Designing a minibinder against Trichinella BLOC-1 subunit 7

How does a small protein cover a greasy helical surface that is interrupted by charged and polar groups? That is the problem posed by this site on biogenesis of lysosome-related organelles complex 1 subunit 7, from Trichinella. Burying its leucines, valines and phenylalanine is generally favorable, but burying an arginine or aspartate is costly unless something replaces the surrounding water.

Target sequence: MVSEQILPADQLIVGHVNDAVRMFNQCVESTKKSQDEVTALIDKIIADLNFIRQQTAKDDFDIEVPLRSLRDCKKRLSVVCSILNNLRERLKNLLSSCNPVQ

Starting binder, 84 residues: MKVFSDEIIELAIKEAKEIVESEEYDEVDEGSEEKKDIMLMAIVGLMVILVSGDASPEQQEEIKELITKLMAKIIKLQYKVEQQ

Backbone model:
């Protein structure tokens, strides 16, 4: 089977691979958008908690525990987004090295 | 037209299950980059089967679950790499 000759089954498989890559990329972008929305909510909650702390003279409640947890959640979301970007690029590179150059 | 036989689909499912169930893919070692590539290509292969329409409804459900588990394993492995 020569590489420049594409049989009907081969054309279907190439089409399915292209659709699968598109699906993967759409899932990555949807996940990143959802994580951006969660990050924005976390930022709002942090800002509200800091405002409440500043408006009260009473410091018996240890607000730093939940604030530290929220900041850690933000860092983890950022790391996951970075990982997703890396995986998308990694997939692109893997498929390019396997495709015939024509 | 059916591109993937039931035998090929079941083989892909079996191979993905073996990866998902393997603790070797959870360990950070010098093969961690290769493990990520293997899992990523397994995800793509399962997605190709999904978009083909050749899998039965039962197979489709199992494939979706395996894709999710494989993605979770890649992310967990990378988290562990970054903790090193």
């Amino acid at each position: 089977m020569v590489s420049e000759q594409i049989l009907p089954a081969d054309q279907l498989i190439v089409g399915h691979v292209n659709d699968a890559v598109r699906m993967f990329n759409q899932c990555v972008e949807s996940t990143k958008k959802s994580q951006d929305e969660v990050t924005a909510l976390i930022d709002k909650i942090i800002a509200d908690l800091n405002f409440i702390r500043q408006q009260t003279a009473k410091d018996d409640f240890d607000i730093e525990v939940p604030l530290r947890s929220l900041r850690d959640c933000k860092k983890r979301l950022s790391v996951v987004c970075s990982i997703l970007n890396n995986l998308r690029e990694r997939l692109k590179n893997l498929l390019s090295s396997c495709n015939p150059v024509q | 037209m059916k591109v993937f036989s039931d035998e090929i689909i079941e083989l892909a499912i079996k191979e993905a299950k073996e990866i998902v169930e393997s603790e070797e893919y959870d360990e950070v070692d010098e093969g961690s980059e290769e493990k990520k590539d293997i899992m990523l290509m397994a995800i793509v292969g399962l997605m190709v089967i999904l978009v083909s329409g050749d899998a039965s409804p039962e197979q489709q459900e199992e494939i979706k679950e395996l894709i999710t588990k494989l993605m979770a394993k890649i992310i967990k492995l990378q988290y562990k790499v970054e903790q090193q």

The binder's opening loop meets target Ala9, Leu12 and Ile13. Its second helix lies across two target stretches, His16 to Phe24 and Arg90 to Leu94, while its third helix meets target Phe24 and the stretch from Arg76 to Leu87.

Every structure and every effect on binding described here comes from computational prediction, and none is measured. Mutations are always in the binder, and each trial is built on and compared with the current lead, the best design so far.

1. Claim: V3I/V51A binds better than the starting design. Agree or disagree? Prediction: disagree; it binds far worse. Binder Val3, in the loop, rests against target Leu12 and Ile13, and binder Val51, in helix 2, against target His16, Asp19 and Met23. With the first enlarged and the second trimmed, the binder cannot be placed reliably, so no new contacts are available to explain the drop.

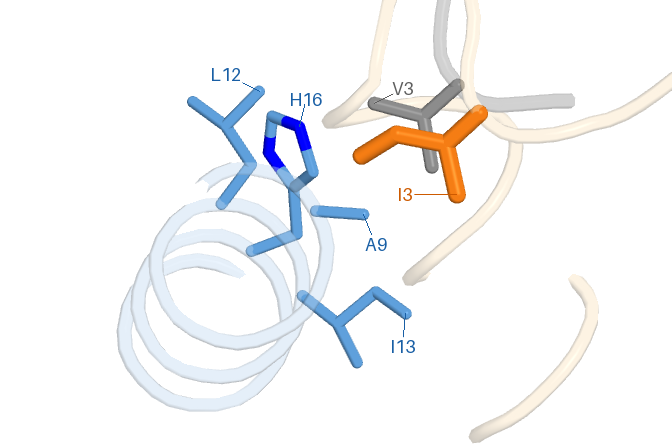
V3I near target Ala9, Leu12, Ile13 and His16, with the old side chain gray, the new one orange and target residues blue. In every panel, a dashed line is a polar contact in that particular model; only those that persist from model to model count as bonds in the text.

2. You are considering ordering L40Y/M41I/M71W/I74Y. Does it bind better or worse than the current lead? Prediction: far worse. In helix 2, binder Leu40 contacts target Phe24, Arg90 and Leu91, and binder Met41 meets target Leu94. In helix 3, binder Met71 and Ile74 touch target Phe24 and Leu87, respectively. The variant has no dependable bound arrangement. Three new aromatic side chains may crowd the interface, but no single mutation can be blamed.

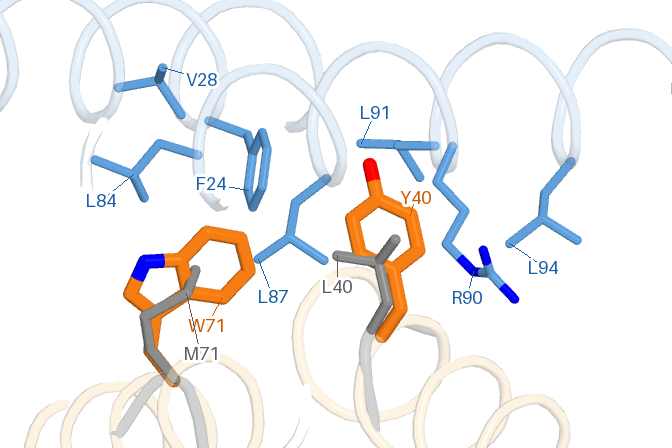
L40Y and M71W overlaid on the earlier design's pose, near target Phe24, Leu87, Arg90 and Leu91.

3. What is your call on K36V/V51A: keep, cut or indifferent? Prediction: keep; binding improves. Binder Lys36, in helix 2, holds a positive charge near target Arg90, whereas valine lies against that arginine with no charge to repel it. Binder Ala51 retains target His16 but gives up Asp19 and Met23. Relief of repulsion is a plausible explanation, although neither mutation is tested alone. Both are carried forward in the current lead.

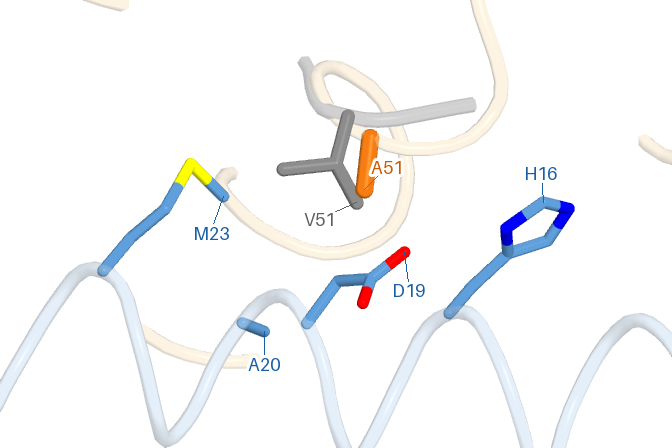
V51A beside target His16, Asp19, Ala20 and Met23.

4. What happens to affinity when I74L/I75H is introduced? Prediction: it falls sharply. Binder Ile74 and Ile75, neighbors in helix 3, contact target Leu87 and Val80, respectively, and the variant's position on the target is uncertain. A polar histidine may suit this oily patch poorly, though the change of shape at position 74 could also matter.

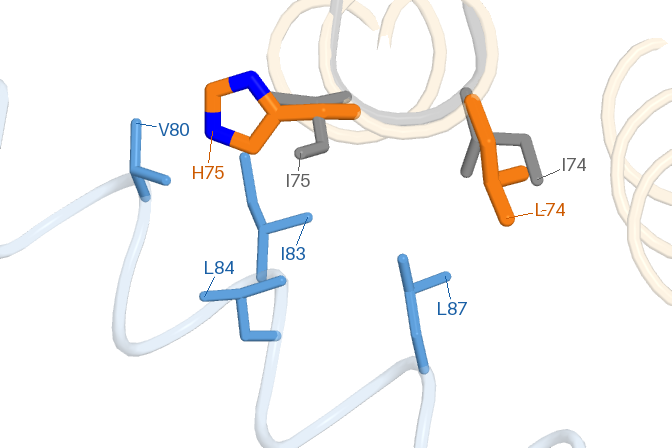
I74L and I75H overlaid on the earlier design's pose, near target Val80, Ile83, Leu84 and Leu87.

5. In which direction does V3I/V48G push binding? Prediction: downward. Binder Ile3 keeps the loop's contact with target Leu12 but loses Ile13. In helix 2, binder Val48 covers target His16 and Val17, while glycine only grazes His16 and Ala20. Binder Glu33 also loses its salt bridge to target Arg90, and binder Ala51 parts from target His16. Glycine may both leave a gap and loosen the helix, but its effect is not isolated.

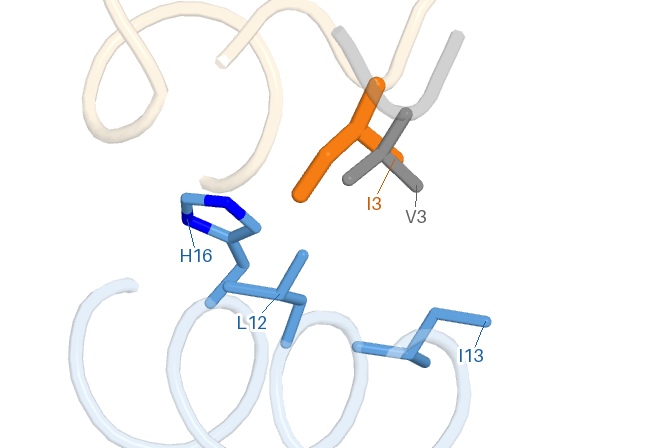
V3I beside target Leu12, Ile13 and His16.

6. Claim: L40Y/S52Q outperforms the current lead. Agree or disagree? Prediction: disagree; binding is much weaker. Binder Leu40 sits among target Phe24, Arg90 and Leu94, and binder Ser52, farther along helix 2, touches target His16. No convincing complex emerges once both are enlarged. L40Y is shared with trial 2, which casts suspicion on the tyrosine without establishing it as the cause.

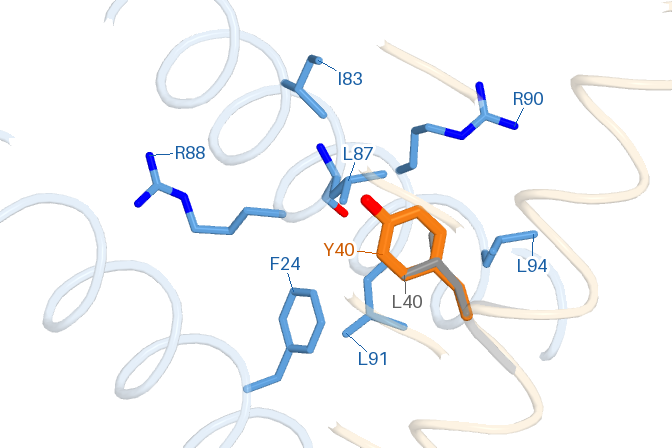
L40Y overlaid on the earlier design's pose, near target Phe24, Leu87, Arg90, Leu91 and Leu94.

7. Before ordering V36E/Q78D, should you expect better or worse binding? Prediction: worse. Binder Glu36 replaces valine's packing against target Arg90 with a salt bridge, but binder Glu33 loses its own bridge to that arginine. In helix 3, binder Asp78 touches target Ile83, as glutamine does. The variant may simply trade one ion pair for another while putting a charge beside a hydrophobic residue.

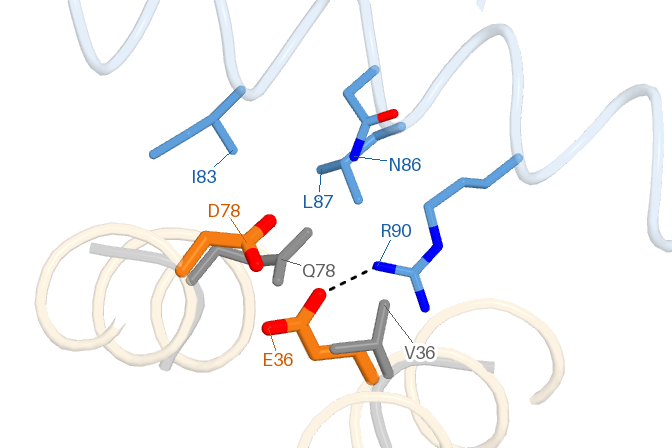
V36E and Q78D with target Ile83, Asn86, Leu87 and Arg90.

8. Keep, cut or indifferent: where does D37P belong? Prediction: cut; binding worsens greatly. Binder Asp37, in helix 2, forms a salt bridge with target Arg90 and leans on target Leu94. With proline, the binder finds no trustworthy placement. Proline removes both the charge and a backbone hydrogen bond donor, so a lost bridge and a distorted helix are both possible causes.

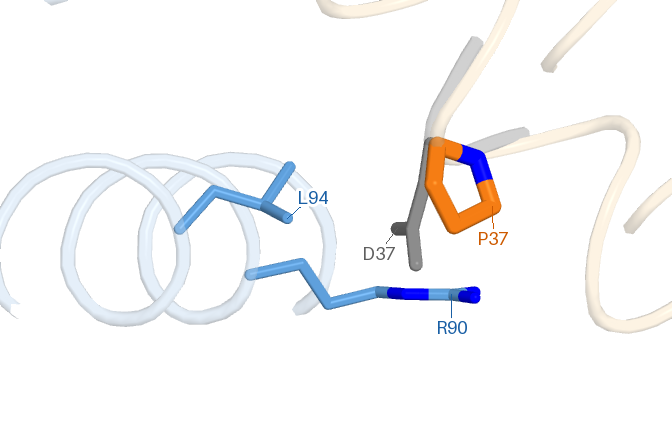
D37P beside target Arg90 and Leu94.

9. How does affinity respond to V44Y? Prediction: it falls steeply. Binder Val44, in helix 2, touches target Leu91. Tyrosine also reaches target Val17, Ala20 and Leu95, and binder Met41 gains target Leu95, while binder Val48 loses target His16. Wider contact does not bring a better result here, perhaps because the rigid ring and its polar hydroxyl fit awkwardly between the target's helices.

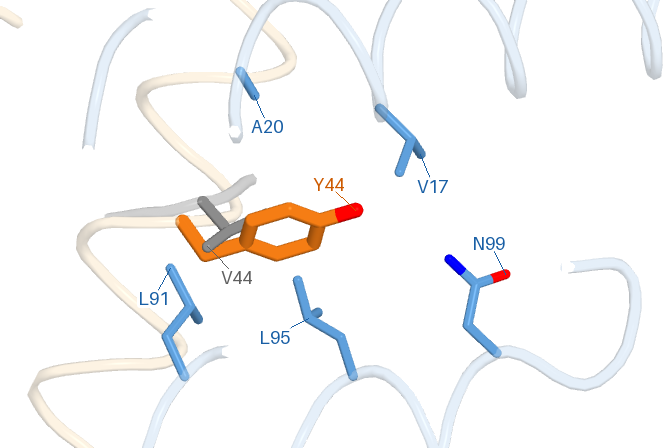
V44Y among target Val17, Ala20, Leu91 and Leu95.

10. Which way does L40Q move binding? Prediction: far downward. Binder Leu40 nestles against target Phe24, Arg90 and Leu94, whereas the glutamine variant has no well-defined docking. Glutamine is roughly as large as leucine but ends in a polar amide, so this single mutation suggests that the position needs hydrophobic character.

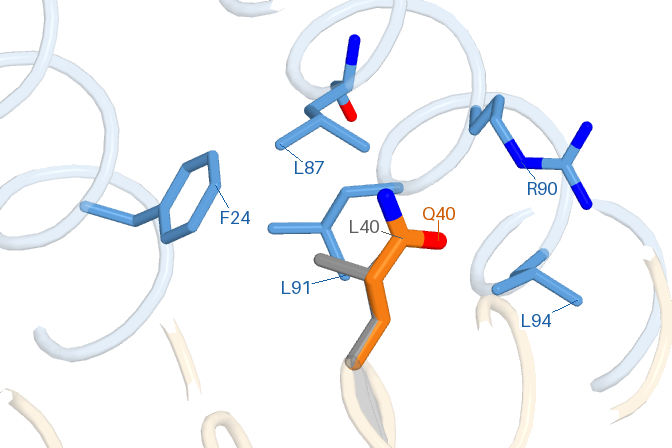
L40Q overlaid on the earlier design's pose, near target Phe24, Leu87, Arg90, Leu91 and Leu94.

11. Claim: D37T improves on the current lead. Agree or disagree? Prediction: disagree; it binds worse. Binder Thr37 preserves aspartate's contact with target Leu94, but offers target Arg90 a hydrogen bond in place of a salt bridge. A neutral hydroxyl appears to be only a partial substitute for the carboxylate.

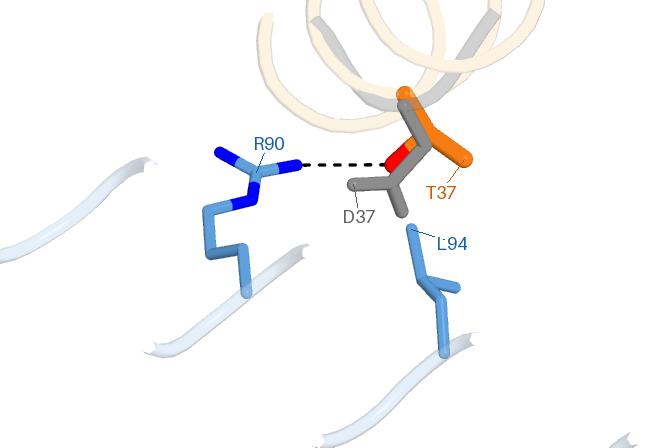
D37T beside target Arg90 and Leu94.

12. Suppose you order V44M. Will it bind better or worse than the current lead? Prediction: better. Binder Met44 keeps valine's contact with target Leu91 and extends to target Ala20 and Val21, spanning both helical stretches. Methionine is nonpolar and flexible, so it can probably adapt to a space that tyrosine fits badly. V44M joins K36V/V51A in the current lead.

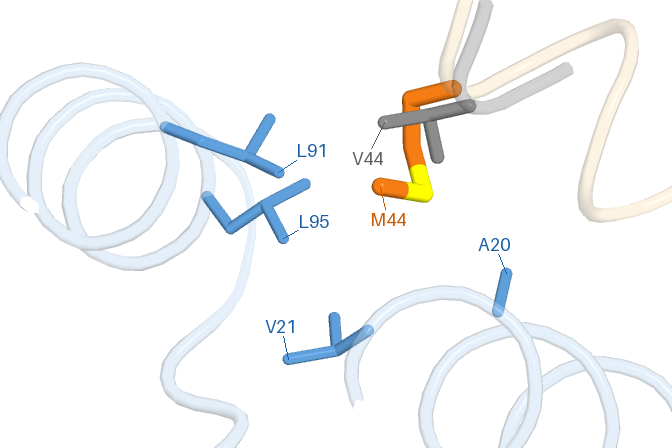
V44M among target Ala20, Val21, Leu91 and Leu95.

13. Make the call on V36I/I74Q: keep, cut or indifferent? Prediction: cut; binding worsens. Binder Ile36 still meets target Arg90, and binder Gln74 still meets target Leu87. Binder Leu40 even gains contact with target Arg90 and Leu91, so the contacts do not explain the decline. A polar amide beside a leucine is one possible cost.

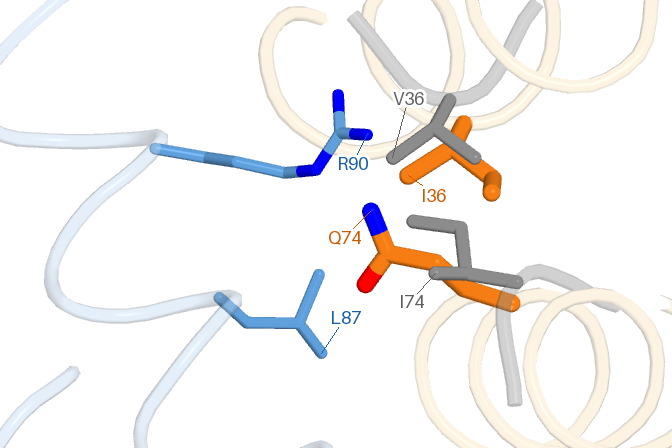
V36I and I74Q with target Leu87 and Arg90.

14. What does V3F/Y79F do to affinity? Prediction: affinity drops a long way. In the loop, binder Phe3 keeps target Ile13 but exchanges Leu12 for Ala9. In helix 3, binder Phe79 keeps target Arg76 and Val79 but exchanges Ile83 for Val80, and binder Glu82 gains target Val79. These shifts do not clearly account for so large a loss, and either mutation could be responsible.

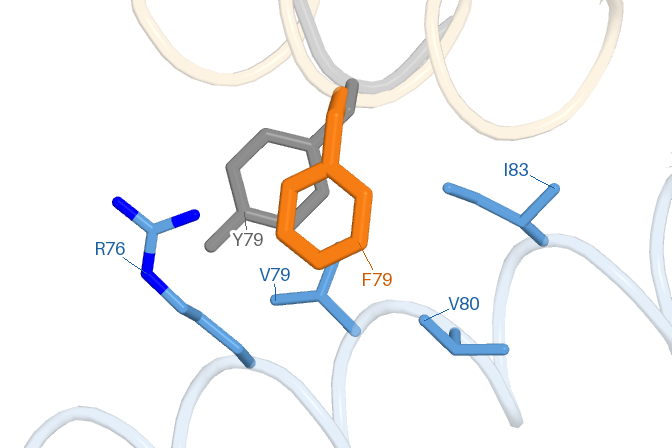
Y79F beside target Arg76, Val79, Val80 and Ile83.

15. In which direction does E33W shift binding? Prediction: downward. Binder Glu33, in helix 2, holds target Arg90 through a salt bridge and a backbone hydrogen bond. Tryptophan only lies against the arginine, and binder Val36 loses touch with it. In this lead, the new packing apparently does not repay the lost interactions.

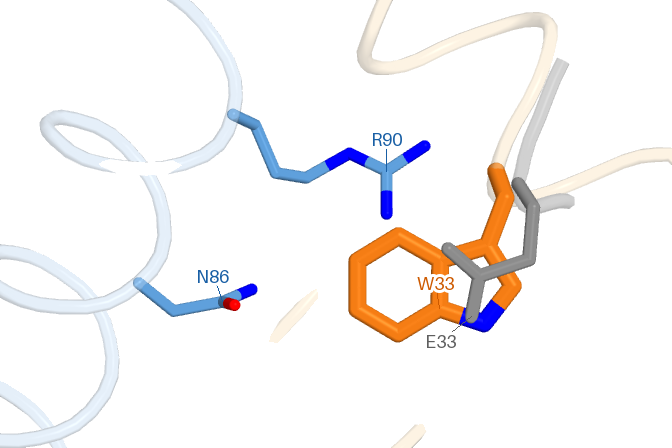
E33W beside target Asn86 and Arg90.

16. Claim: L40S makes a better binder. Agree or disagree? Prediction: disagree; it binds far worse. Binder Leu40 contacts target Phe24 and Leu94 in the current lead, and the serine variant cannot be positioned with confidence. Small, polar serine probably leaves these residues poorly covered, in line with the need for hydrophobicity suggested by glutamine.

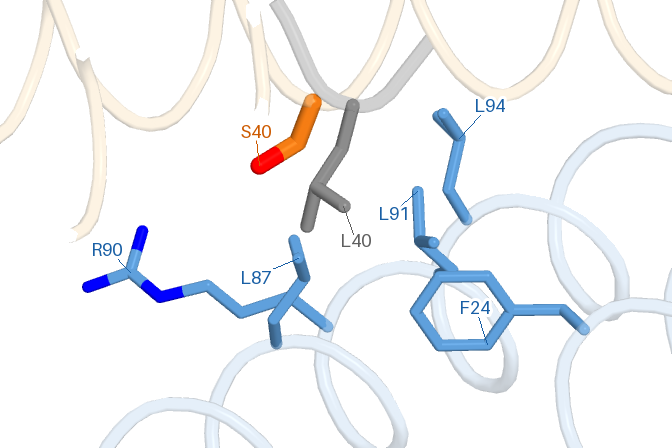
L40S among target Phe24, Leu87, Arg90, Leu91 and Leu94.

17. You are weighing an order for D37A. Is its binding better or worse? Prediction: much worse. Binder Asp37 pairs with target Arg90 and touches target Leu94, while the alanine variant yields no reliable complex. Alanine cannot supply even threonine's side-chain hydrogen bond, which may explain its larger loss.

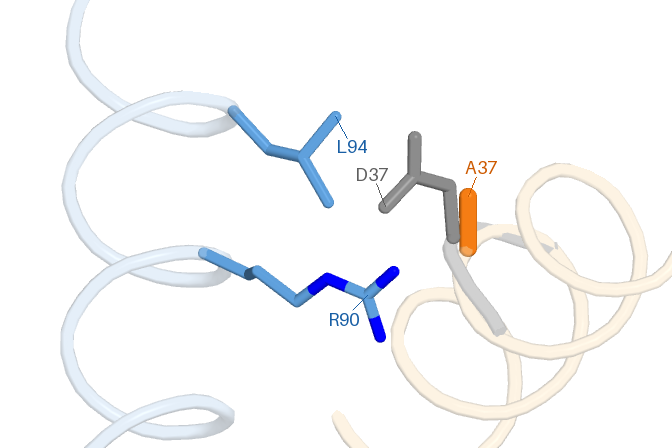
D37A beside target Arg90 and Leu94.

18. What is the call on E33W/T68S/I74A/Q78W: keep, cut or indifferent? Prediction: keep; binding improves. Binder Gln78 touches only target Ile83, whereas tryptophan spreads across Ile83, Asn86, Leu87 and Arg90. Nearby, binder Ala74 just brushes target Leu87, which isoleucine covers, and may thereby make room for the ring. Binder Trp33 again trades polar bonds to target Arg90 for packing, and neither threonine nor serine at binder position 68, in helix 3, makes a lasting target contact. Elsewhere, binder Leu40 gains target Arg90 and Leu91 and binder Ile43 gains target Phe24, while binder Val36 and Tyr79 lose target Arg90 and Arg76, respectively. Since E33W alone is unfavorable, the gain appears to depend on its companions, though none can be credited individually. All four mutations enter the current lead.

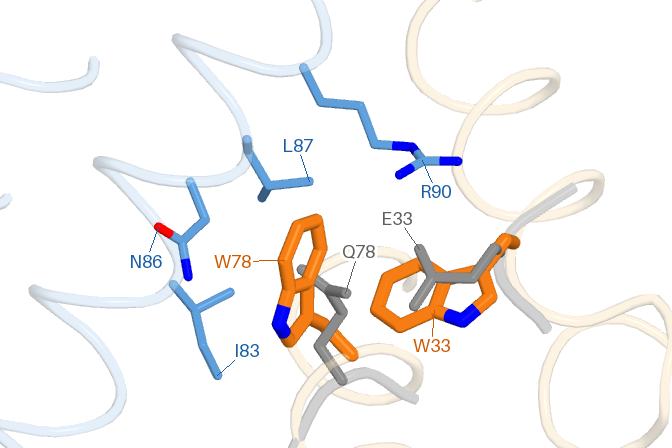
Q78W and E33W with target Ile83, Asn86, Leu87 and Arg90.

19. What happens to affinity with D37Q? Prediction: it falls sharply. Binder Asp37 still bridges to target Arg90 and rests on target Leu94, and glutamine leaves the binder's placement unresolved. Glutamine can form hydrogen bonds but is longer and uncharged, so polarity alone seems insufficient here.

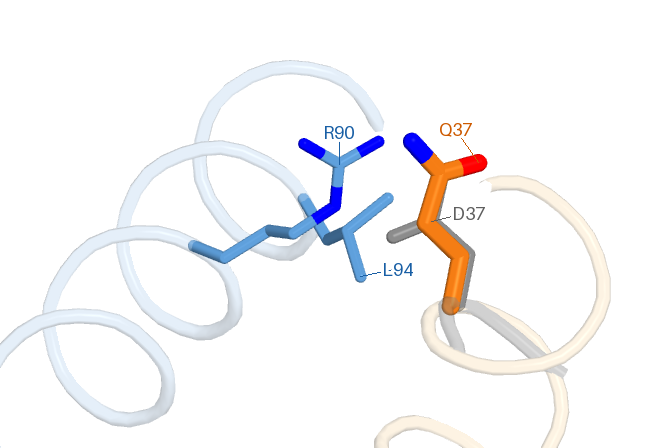
D37Q overlaid on the earlier design's pose, near target Arg90 and Leu94.

The best design overall comes from trial 18 and carries E33W/K36V/V44M/V51A/T68S/I74A/Q78W. It is predicted to bind far better than the starting design, and its interface is modelled with confidence.

Final sequence: MKVFSDEIIELAIKEAKEIVESEEYDEVDEGSWEKVDIMLMAIMGLMVILASGDASPEQQEEIKELISKLMAKAIKLWYKVEQQ

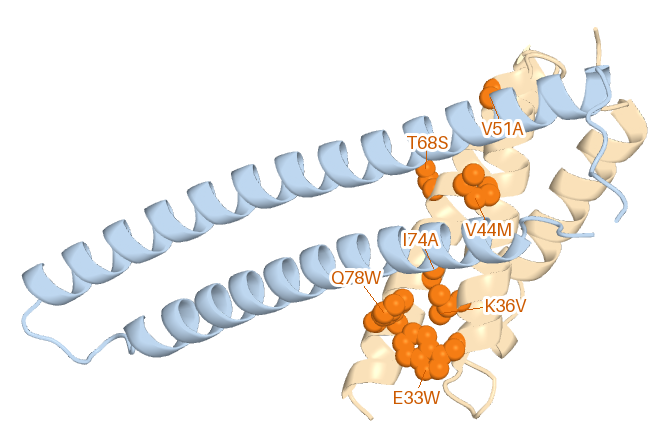
The final complex, with the target pale blue, the binder pale orange and side chains that differ from the start shown as orange spheres.

What does this target want from a binder? The predictions favor a hydrophobic face on helix 2 with well-fitted side chains. Binder position 40 does best with leucine, set among target Phe24, Leu87, Arg90, Leu91 and Leu94. Position 44 prefers flexible methionine, which reaches target Ala20, Val21 and Leu91. Binder Met41, Ile43, Met47 and Val48 extend that face, flanked by Met1 and Val3 in the loop and Met71, Ile75 and Tyr79 in helix 3.

Around target Arg90, the predictions favor a short acidic side chain at binder position 37, where aspartate beats every replacement tried. Neutral Val36 and the grouping of Trp33, Ala74 and Trp78 in the binder are also favored, although the evidence for them comes from combined mutations.

The predictions argue against replacing binder Asp37, putting a polar residue at position 40 or tyrosine at 44, and introducing Trp33 on its own. Less certainly, they discourage glycine at binder position 48, a positive charge beside target Arg90, and new polar or charged groups against target Val80, Ile83 and Leu87.